Researcher: A methionine surrounded by leucines, valines and alanines, with charged residues nearby, marks this site on bacterial adenylyl-sulfate kinase.

The target is: MTAGQYDTVWLTGLSGAGKSSIADALARQLKEQGCAVAVLDGDQLRHGLNRDLGFTPQDRHENIRRTAEVARLMNGAGLTVIAAFISPYRADRAMAAAIIGAAHFIEVHVSTPLAVCEARDPKGLYEKARAGKLAQFTGVSAPYEAPLAAALTLDTGTLALDESVERICRYLRQRP

The starting binder, a 64-residue helical minibinder, is: RRRRARRFARVFRRAARIFSPEGSREFFSDLFELFRDIFIDFSDDFDDRRDLRRYFRRFRRRFR

Folding the sequences together gives this model.
Amino acid sequence: MTAGQYDTVWLTGLSGAGKSSIADALARQLKEQGCAVAVLDGDQLRHGLNRDLGFTPQDRHENIRRTAEVARLMNGAGLTVIAAFISPYRADRAMAAAIIGAAHFIEVHVSTPLAVCEARDPKGLYEKARAGKLAQFTGVSAPYEAPLAAALTLDTGTLALDESVERICRYLRQRP
Amino acid sequence: RRRRARRFARVFRRAARIFSPEGSREFFSDLFELFRDIFIDFSDDFDDRRDLRRYFRRFRRRFR
């Protein structure tokens, strides 16, 4: 991460896939290396900037649009951005890339299988979704459209957190 | 001497312009808090963070 090249690492994947854990650990490692870093986390934003948005396709689209605009501004201000969002629709991730700039948008598919995410169920959300108590839950009653050509694909069911972070850091170092 | 604070103000004004048609007072308060937290966390220096917090309080007062 050198002067004049500020990117957004966009983590996409199912709830419980490990996006927030990767985002936090990556942010710590990049900060230790002297990088200016901003983390935009989908769950956190839904308790603030995006508190008015639900989980309809229209609201998910707006959630991603707002985040991409903020990321673009942060990149322009000299910050590397780490975005951790389910972002289930290919069209919405393509929109985010267009807003941020394709050359600065690094799509990372946290491809942890549904069965692993559901077994983890750290907030009981999969249990509630299966019981019909949550509508429009990605992977249960709403679709997830896997990226066709992500820069990286990381399965946290088989990769340790440190290895996931190292792969992202390696990718960032190897960019010209 | 206040390069970071000037950058914050510039970036936040651009964000406010982008979101102006849709934004409520509550939305812009949330946007401000997000940007403030990002820019304070960006600073590793205690004195710098203290100066930024003073600046953000003044800026928030003028913006609202």

Modeller: All structures and outcomes here are computed, not measured. Edits are in the binder, and the residues they touch are the target's. The parent is the best design so far.

Researcher: Take phenylalanine 27 to tyrosine with leucine 34 to phenylalanine. Phe27 rests against Leu49 and Arg66, while Leu34 grazes Leu40, Leu45, Leu49 and Val70. Where does this variant stand?

Modeller: Far behind the parent in predicted binding, with no reliable placement on the target. Both edits add bulk near Leu49, so crowding is plausible.

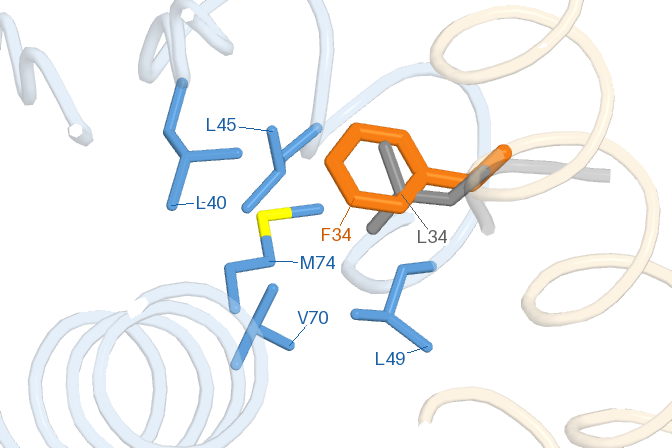
Leucine 34 to phenylalanine near Leu40, Leu45, Leu49 and Val70, with the old side chain gray, the new orange and target residues blue. Throughout, dashed lines are the polar contacts of just the one model drawn; the text counts only contacts that most of the models share.

Researcher: With phenylalanine 27 to tyrosine and phenylalanine 35 to glutamate, would it hold more firmly? Phe35 covers Val70 and Met74.

Modeller: No, far less firmly, by prediction, and its position is uncertain. Burying a charge against nonpolar residues is probably costly, though Tyr27 could also contribute.

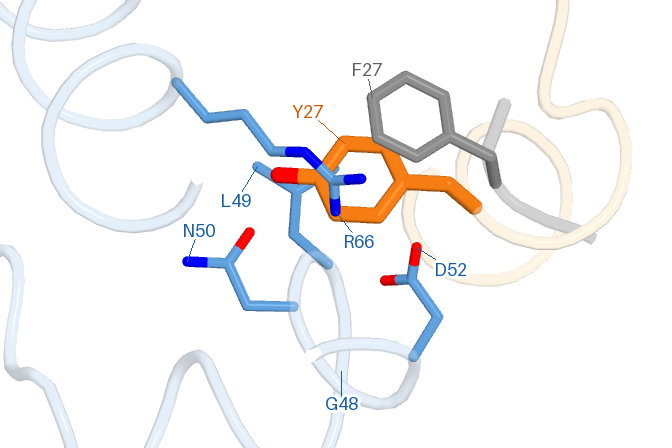
Phenylalanine 27 to tyrosine, overlaid on the parent's pose near Leu49 and Arg66.

Researcher: After phenylalanine 19 to isoleucine, leucine 34 to isoleucine and phenylalanine 35 to tyrosine, does it attach better? Phe19 lies against Arg66, Glu69 and Val70.

Modeller: No, it is predicted to attach far less well, and no dependable complex emerges. Losing one ring and adding a hydroxyl to another may spoil the fit around Val70.

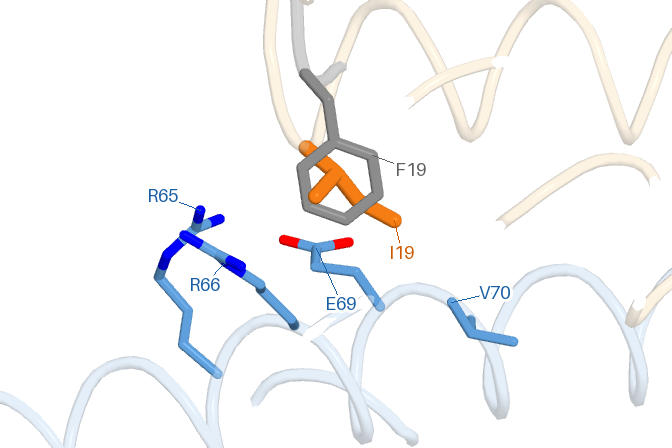
Phenylalanine 19 to isoleucine near Arg66, Glu69 and Val70.

Researcher: Phe12 has no lasting target contact. True or false: phenylalanine 12 to alanine would outperform the parent.

Modeller: False, it is expected to underperform. Ala12 makes no contact either, so the interface offers no explanation. The ring may support the binder's own fold.

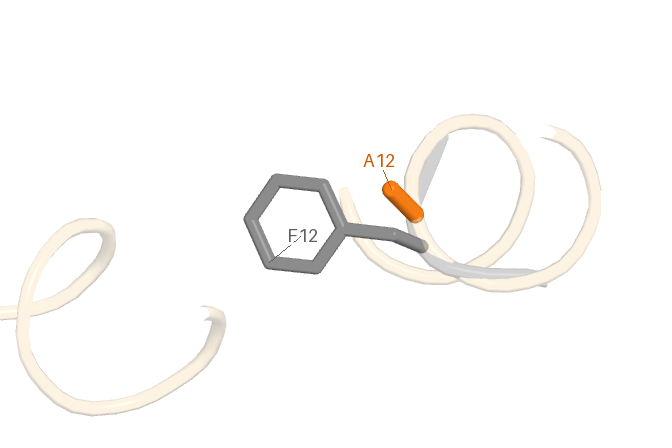
Phenylalanine 12 to alanine, with no target residue nearby.

Researcher: Could arginine 14 to leucine, aspartate 30 to proline and leucine 34 to isoleucine tighten the hold? Arg14 touches Leu73 near the like-charged Arg72. Asp30 meets Gly48 and Leu49 and forms a salt bridge with Arg51.

Modeller: No, the modelled hold is far looser, without a trustworthy pose. Proline cannot form that bridge and tends to break helices, making it one suspect of three.

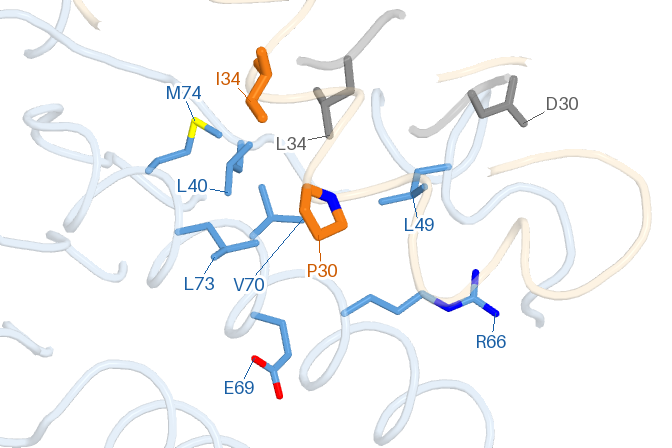
Aspartate 30 to proline and leucine 34 to isoleucine, overlaid on the parent's pose near Leu49 and Val70.

Researcher: Where does arginine 14 to leucine stand when joined by phenylalanine 27 to tryptophan and phenylalanine 35 to leucine, the positions facing Leu49 and Met74?

Modeller: Far behind in the predictions, again with no credible placement. A larger ring at 27 and a smaller side chain at 35 may both fit poorly.

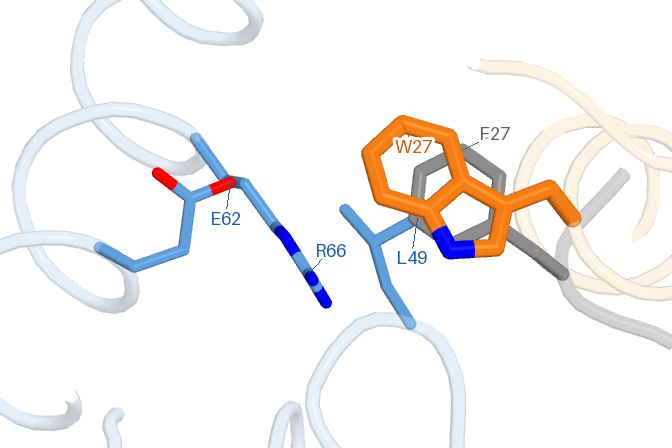
Phenylalanine 27 to tryptophan near Leu49, Glu62 and Arg66.

Researcher: With glutamate 26 to glutamine and phenylalanine 42 to asparagine, would it hold more firmly? Glu26 has no stable contact, and Phe42 touches Ala36.

Modeller: Yes, more firmly, as computed, and this becomes the parent. Gln26 reaches Arg51, while Asn42 keeps Ala36 and hydrogen-bonds to the backbone of Val37. An amide probably suits a strand's exposed backbone, though either edit could be responsible.

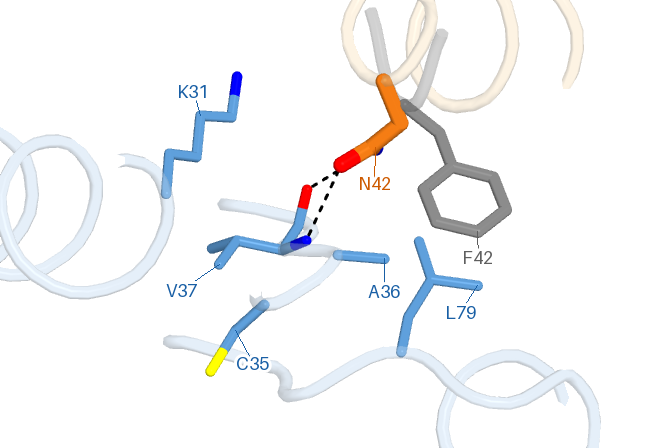
Phenylalanine 42 to asparagine near Ala36 and Val37.

Researcher: Arg1 makes no consistent contact. After arginine 1 to proline, does the binder attach better?

Modeller: No, predicted attachment is about as before, so the parent stays. Pro1 is also off the interface, at a presumably tolerant chain end.

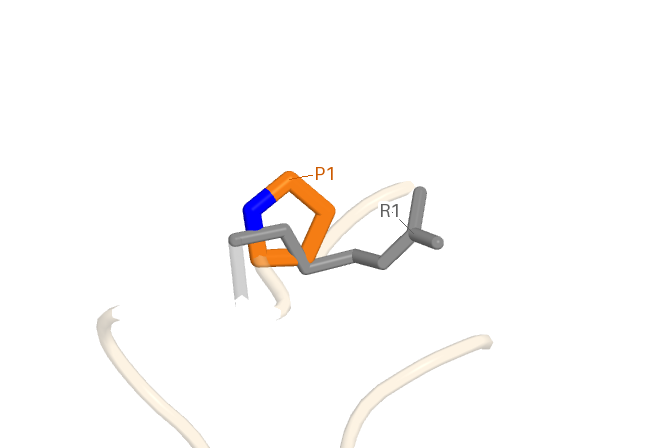
Arginine 1 to proline, with no target residue nearby.

Researcher: True or false: phenylalanine 19 to tyrosine with asparagine 42 to isoleucine, changing the contacts at Val70 and Val37, would outperform the parent.

Modeller: False, it is predicted to underperform badly. Tyr19 hydrogen-bonds to the Arg66 backbone but loses Glu69. Ile42 touches Ala36 and Leu79 but loses the Val37 bond, and the binder's Glu22 loses its salt bridge with Arg65. The losses apparently outweigh the gains.

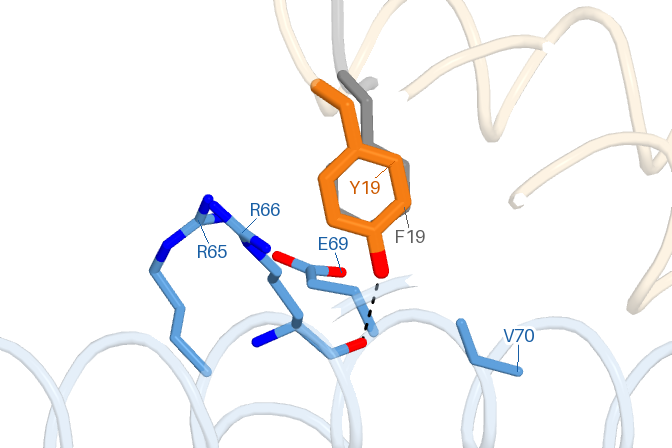
Phenylalanine 19 to tyrosine near Arg65, Arg66, Glu69 and Val70.

Researcher: Could phenylalanine 8 to tyrosine, valine 11 to threonine and isoleucine 40 to leucine tighten the hold? Val11 brushes Leu73, Met74 and Ala77, and the others have no regular contact.

Modeller: Yes, a tighter hold is predicted, and all three carry forward. Tyr8 meets Ala77 and Leu79, and Thr11 settles against Leu73 and Ala77. Leu40 stays off the target, and the binder's Ile18 loses Glu69. Better coverage around Ala77 may explain the gain.

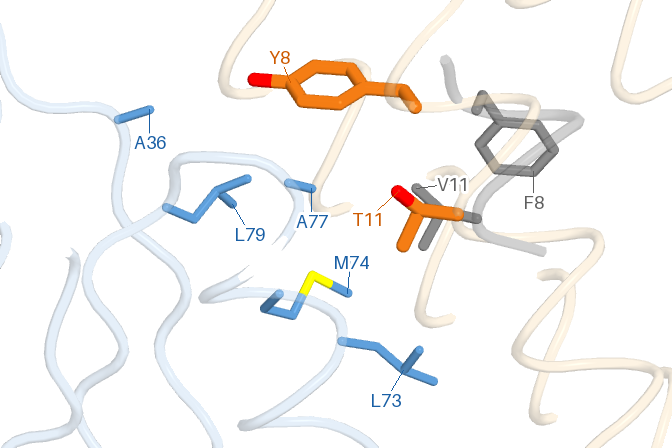
Valine 11 to threonine and phenylalanine 8 to tyrosine near Leu73, Ala77 and Leu79.

Researcher: Asp41 forms a salt bridge with Lys31. Where does aspartate 41 to glutamine stand?

Modeller: Ahead in predicted binding, making it the new parent. Gln41 only skims Lys31, so the contacts don't explain this. Glutamine's greater liking for helices might.

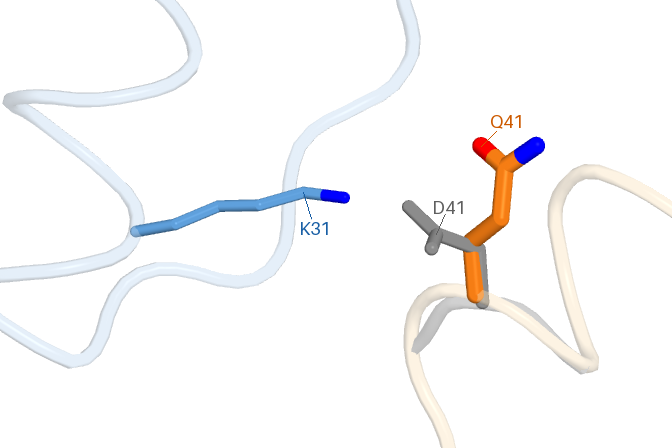
Aspartate 41 to glutamine near Lys31.

Researcher: With arginine 7 to phenylalanine and arginine 14 to leucine, would it hold more firmly? Arg7 touches Ala77 and hydrogen-bonds to its backbone, while Arg14 lies over Leu73.

Modeller: No, less firmly, in the model. Leu14 keeps Leu73 without the repulsion from Arg72, but Phe7 loses hold of the target. The missing hydrogen bond is a likely cost.

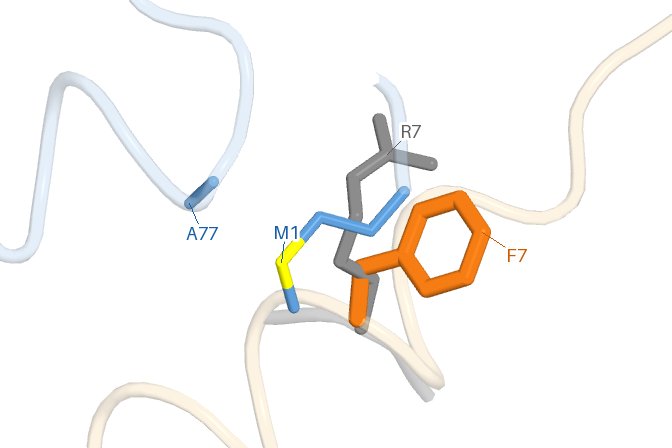
Arginine 7 to phenylalanine near Met1 and Ala77.

Researcher: Thr11 sits against Leu73 and Ala77. After threonine 11 to arginine, does the binder attach better?

Modeller: No, it is expected to attach much less well. Arg11 touches Gly76 and Ala77 but loses Leu73. A long, charged side chain seems unsuited to a space that accepts valine or threonine.

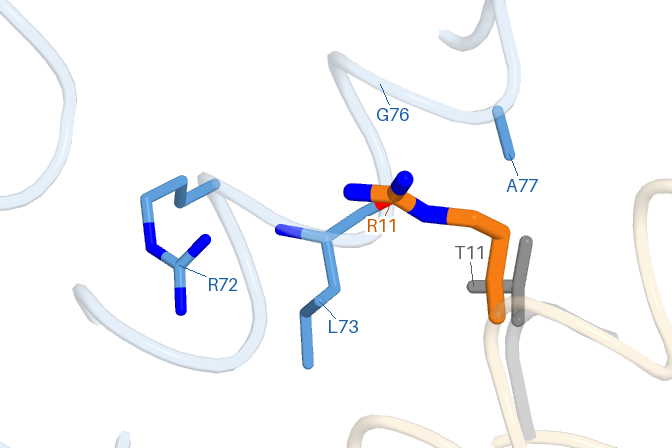
Threonine 11 to arginine near Leu73, Gly76 and Ala77.

Researcher: Consider arginine 7 to tyrosine, alanine 15 to proline and glutamate 22 to phenylalanine. Arg7 bonds to Ala77, Ala15 grazes Leu73, and Glu22 pairs with Arg65 near the like-charged Glu62. True or false: this would outperform the parent.

Modeller: False, it is predicted to fall far short. Tyr7 still touches Ala77 but bonds to the Gly76 backbone, while Pro15 and Phe22 lose contact. The binder's Phe39 also shifts from Met74 to Ala77, and its Tyr8 leaves Leu79. A distorted helix and the lost salt bridge could both matter.

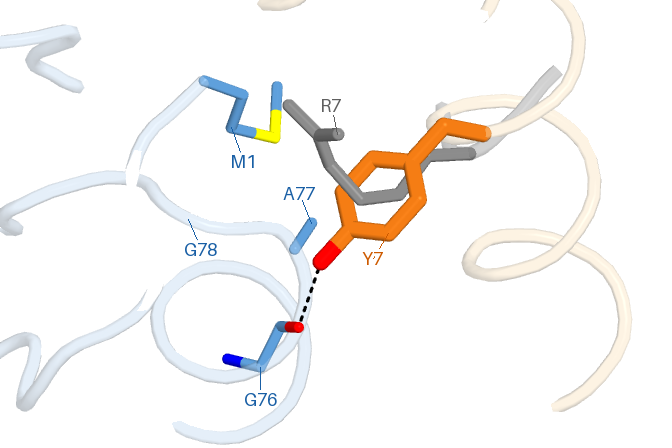
Arginine 7 to tyrosine near Gly76 and Ala77.

Researcher: Could glutamine 26 to glutamate with aspartate 30 to asparagine tighten the hold? Gln26 touches Arg51, and Asp30 pairs with its charge.

Modeller: No, the predicted hold stays similar, and the parent remains. Glu26 takes over the salt bridge, while Asn30 hydrogen-bonds to the Gly48 backbone and loses Leu49. Arg51 seems to accept an acid from either position.

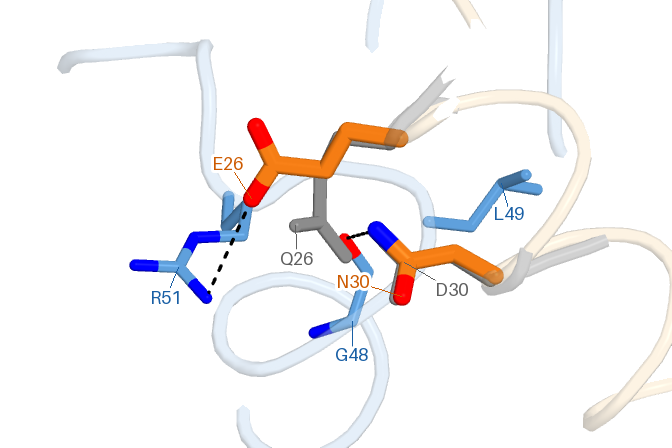
Aspartate 30 to asparagine and glutamine 26 to glutamate near Gly48, Leu49 and Arg51.

Researcher: Leu52, in the binder's third helix, has no persistent contact. Where does leucine 52 to isoleucine stand?

Modeller: Level with the parent in predicted binding, so it is not kept. Ile52 also stays off the target, and the binder's Ile18 regains Glu69 without evident benefit.

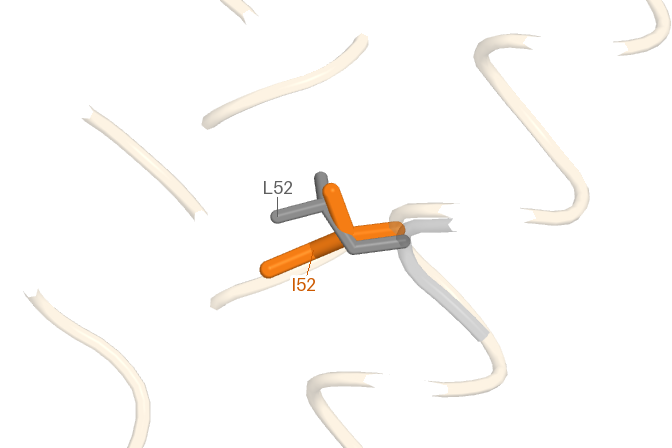
Leucine 52 to isoleucine, with no target residue nearby.

Researcher: With arginine 14 to glutamine and alanine 15 to leucine, would it hold more firmly? Both old residues face Leu73, Ala15 only lightly.

Modeller: No, far less firmly, the prediction says. Gln14 keeps Leu73, and Leu15 reaches Val70 and Leu73, but the binder's Phe19 loses Val70 and its Phe39 loses Met74. The leucine may wedge those rings away.

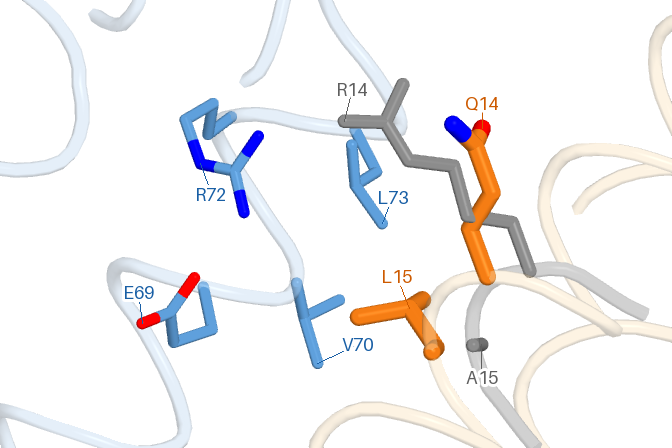
Alanine 15 to leucine and arginine 14 to glutamine near Val70, Arg72 and Leu73.

Researcher: Which design is best overall?

Modeller: The one carrying Tyr8, Thr11, Gln26, Leu40, Gln41 and Asn42. It is predicted to bind far better than the start, with a confidently modelled interface.

Its sequence is: RRRRARRYARTFRRAARIFSPEGSRQFFSDLFELFRDIFLQNSDDFDDRRDLRRYFRRFRRRFR

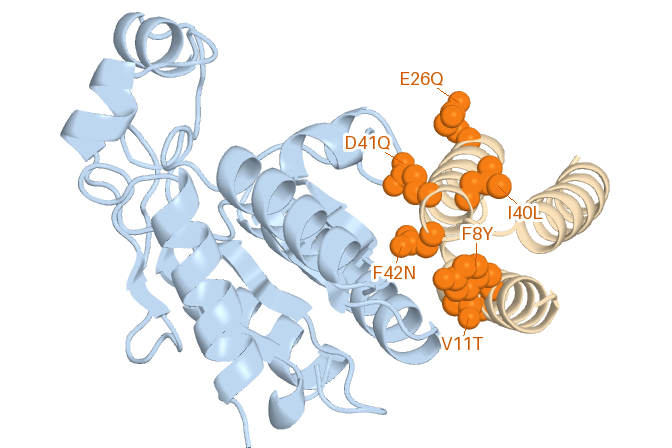
The final complex, target pale blue and binder pale orange, with changed side chains as orange spheres.

Researcher: What does this target want from a binder?

Modeller: The predictions favor a nonpolar center, with the binder's Phe19, Phe27, Leu31, Leu34, Phe35, Ile38 and Phe39 covering the target's surface around Leu49, Val70 and Met74. They favor compact side chains at binder positions 11 and 15, facing Leu73, with Tyr8 beside the target's Ala77 and Leu79.

At the rim, they favor hydrogen bonds from the binder's Arg7 and Asn42 to target backbone, acids facing the target's Arg65 and Arg51, and glutamine over aspartate at binder position 41.

They argue against prolines within the binder's helices, charge or extra bulk in the center, and trimming its Phe12. Most edits come in groups, so the evidence on single positions is firmest for 11, 12 and 41.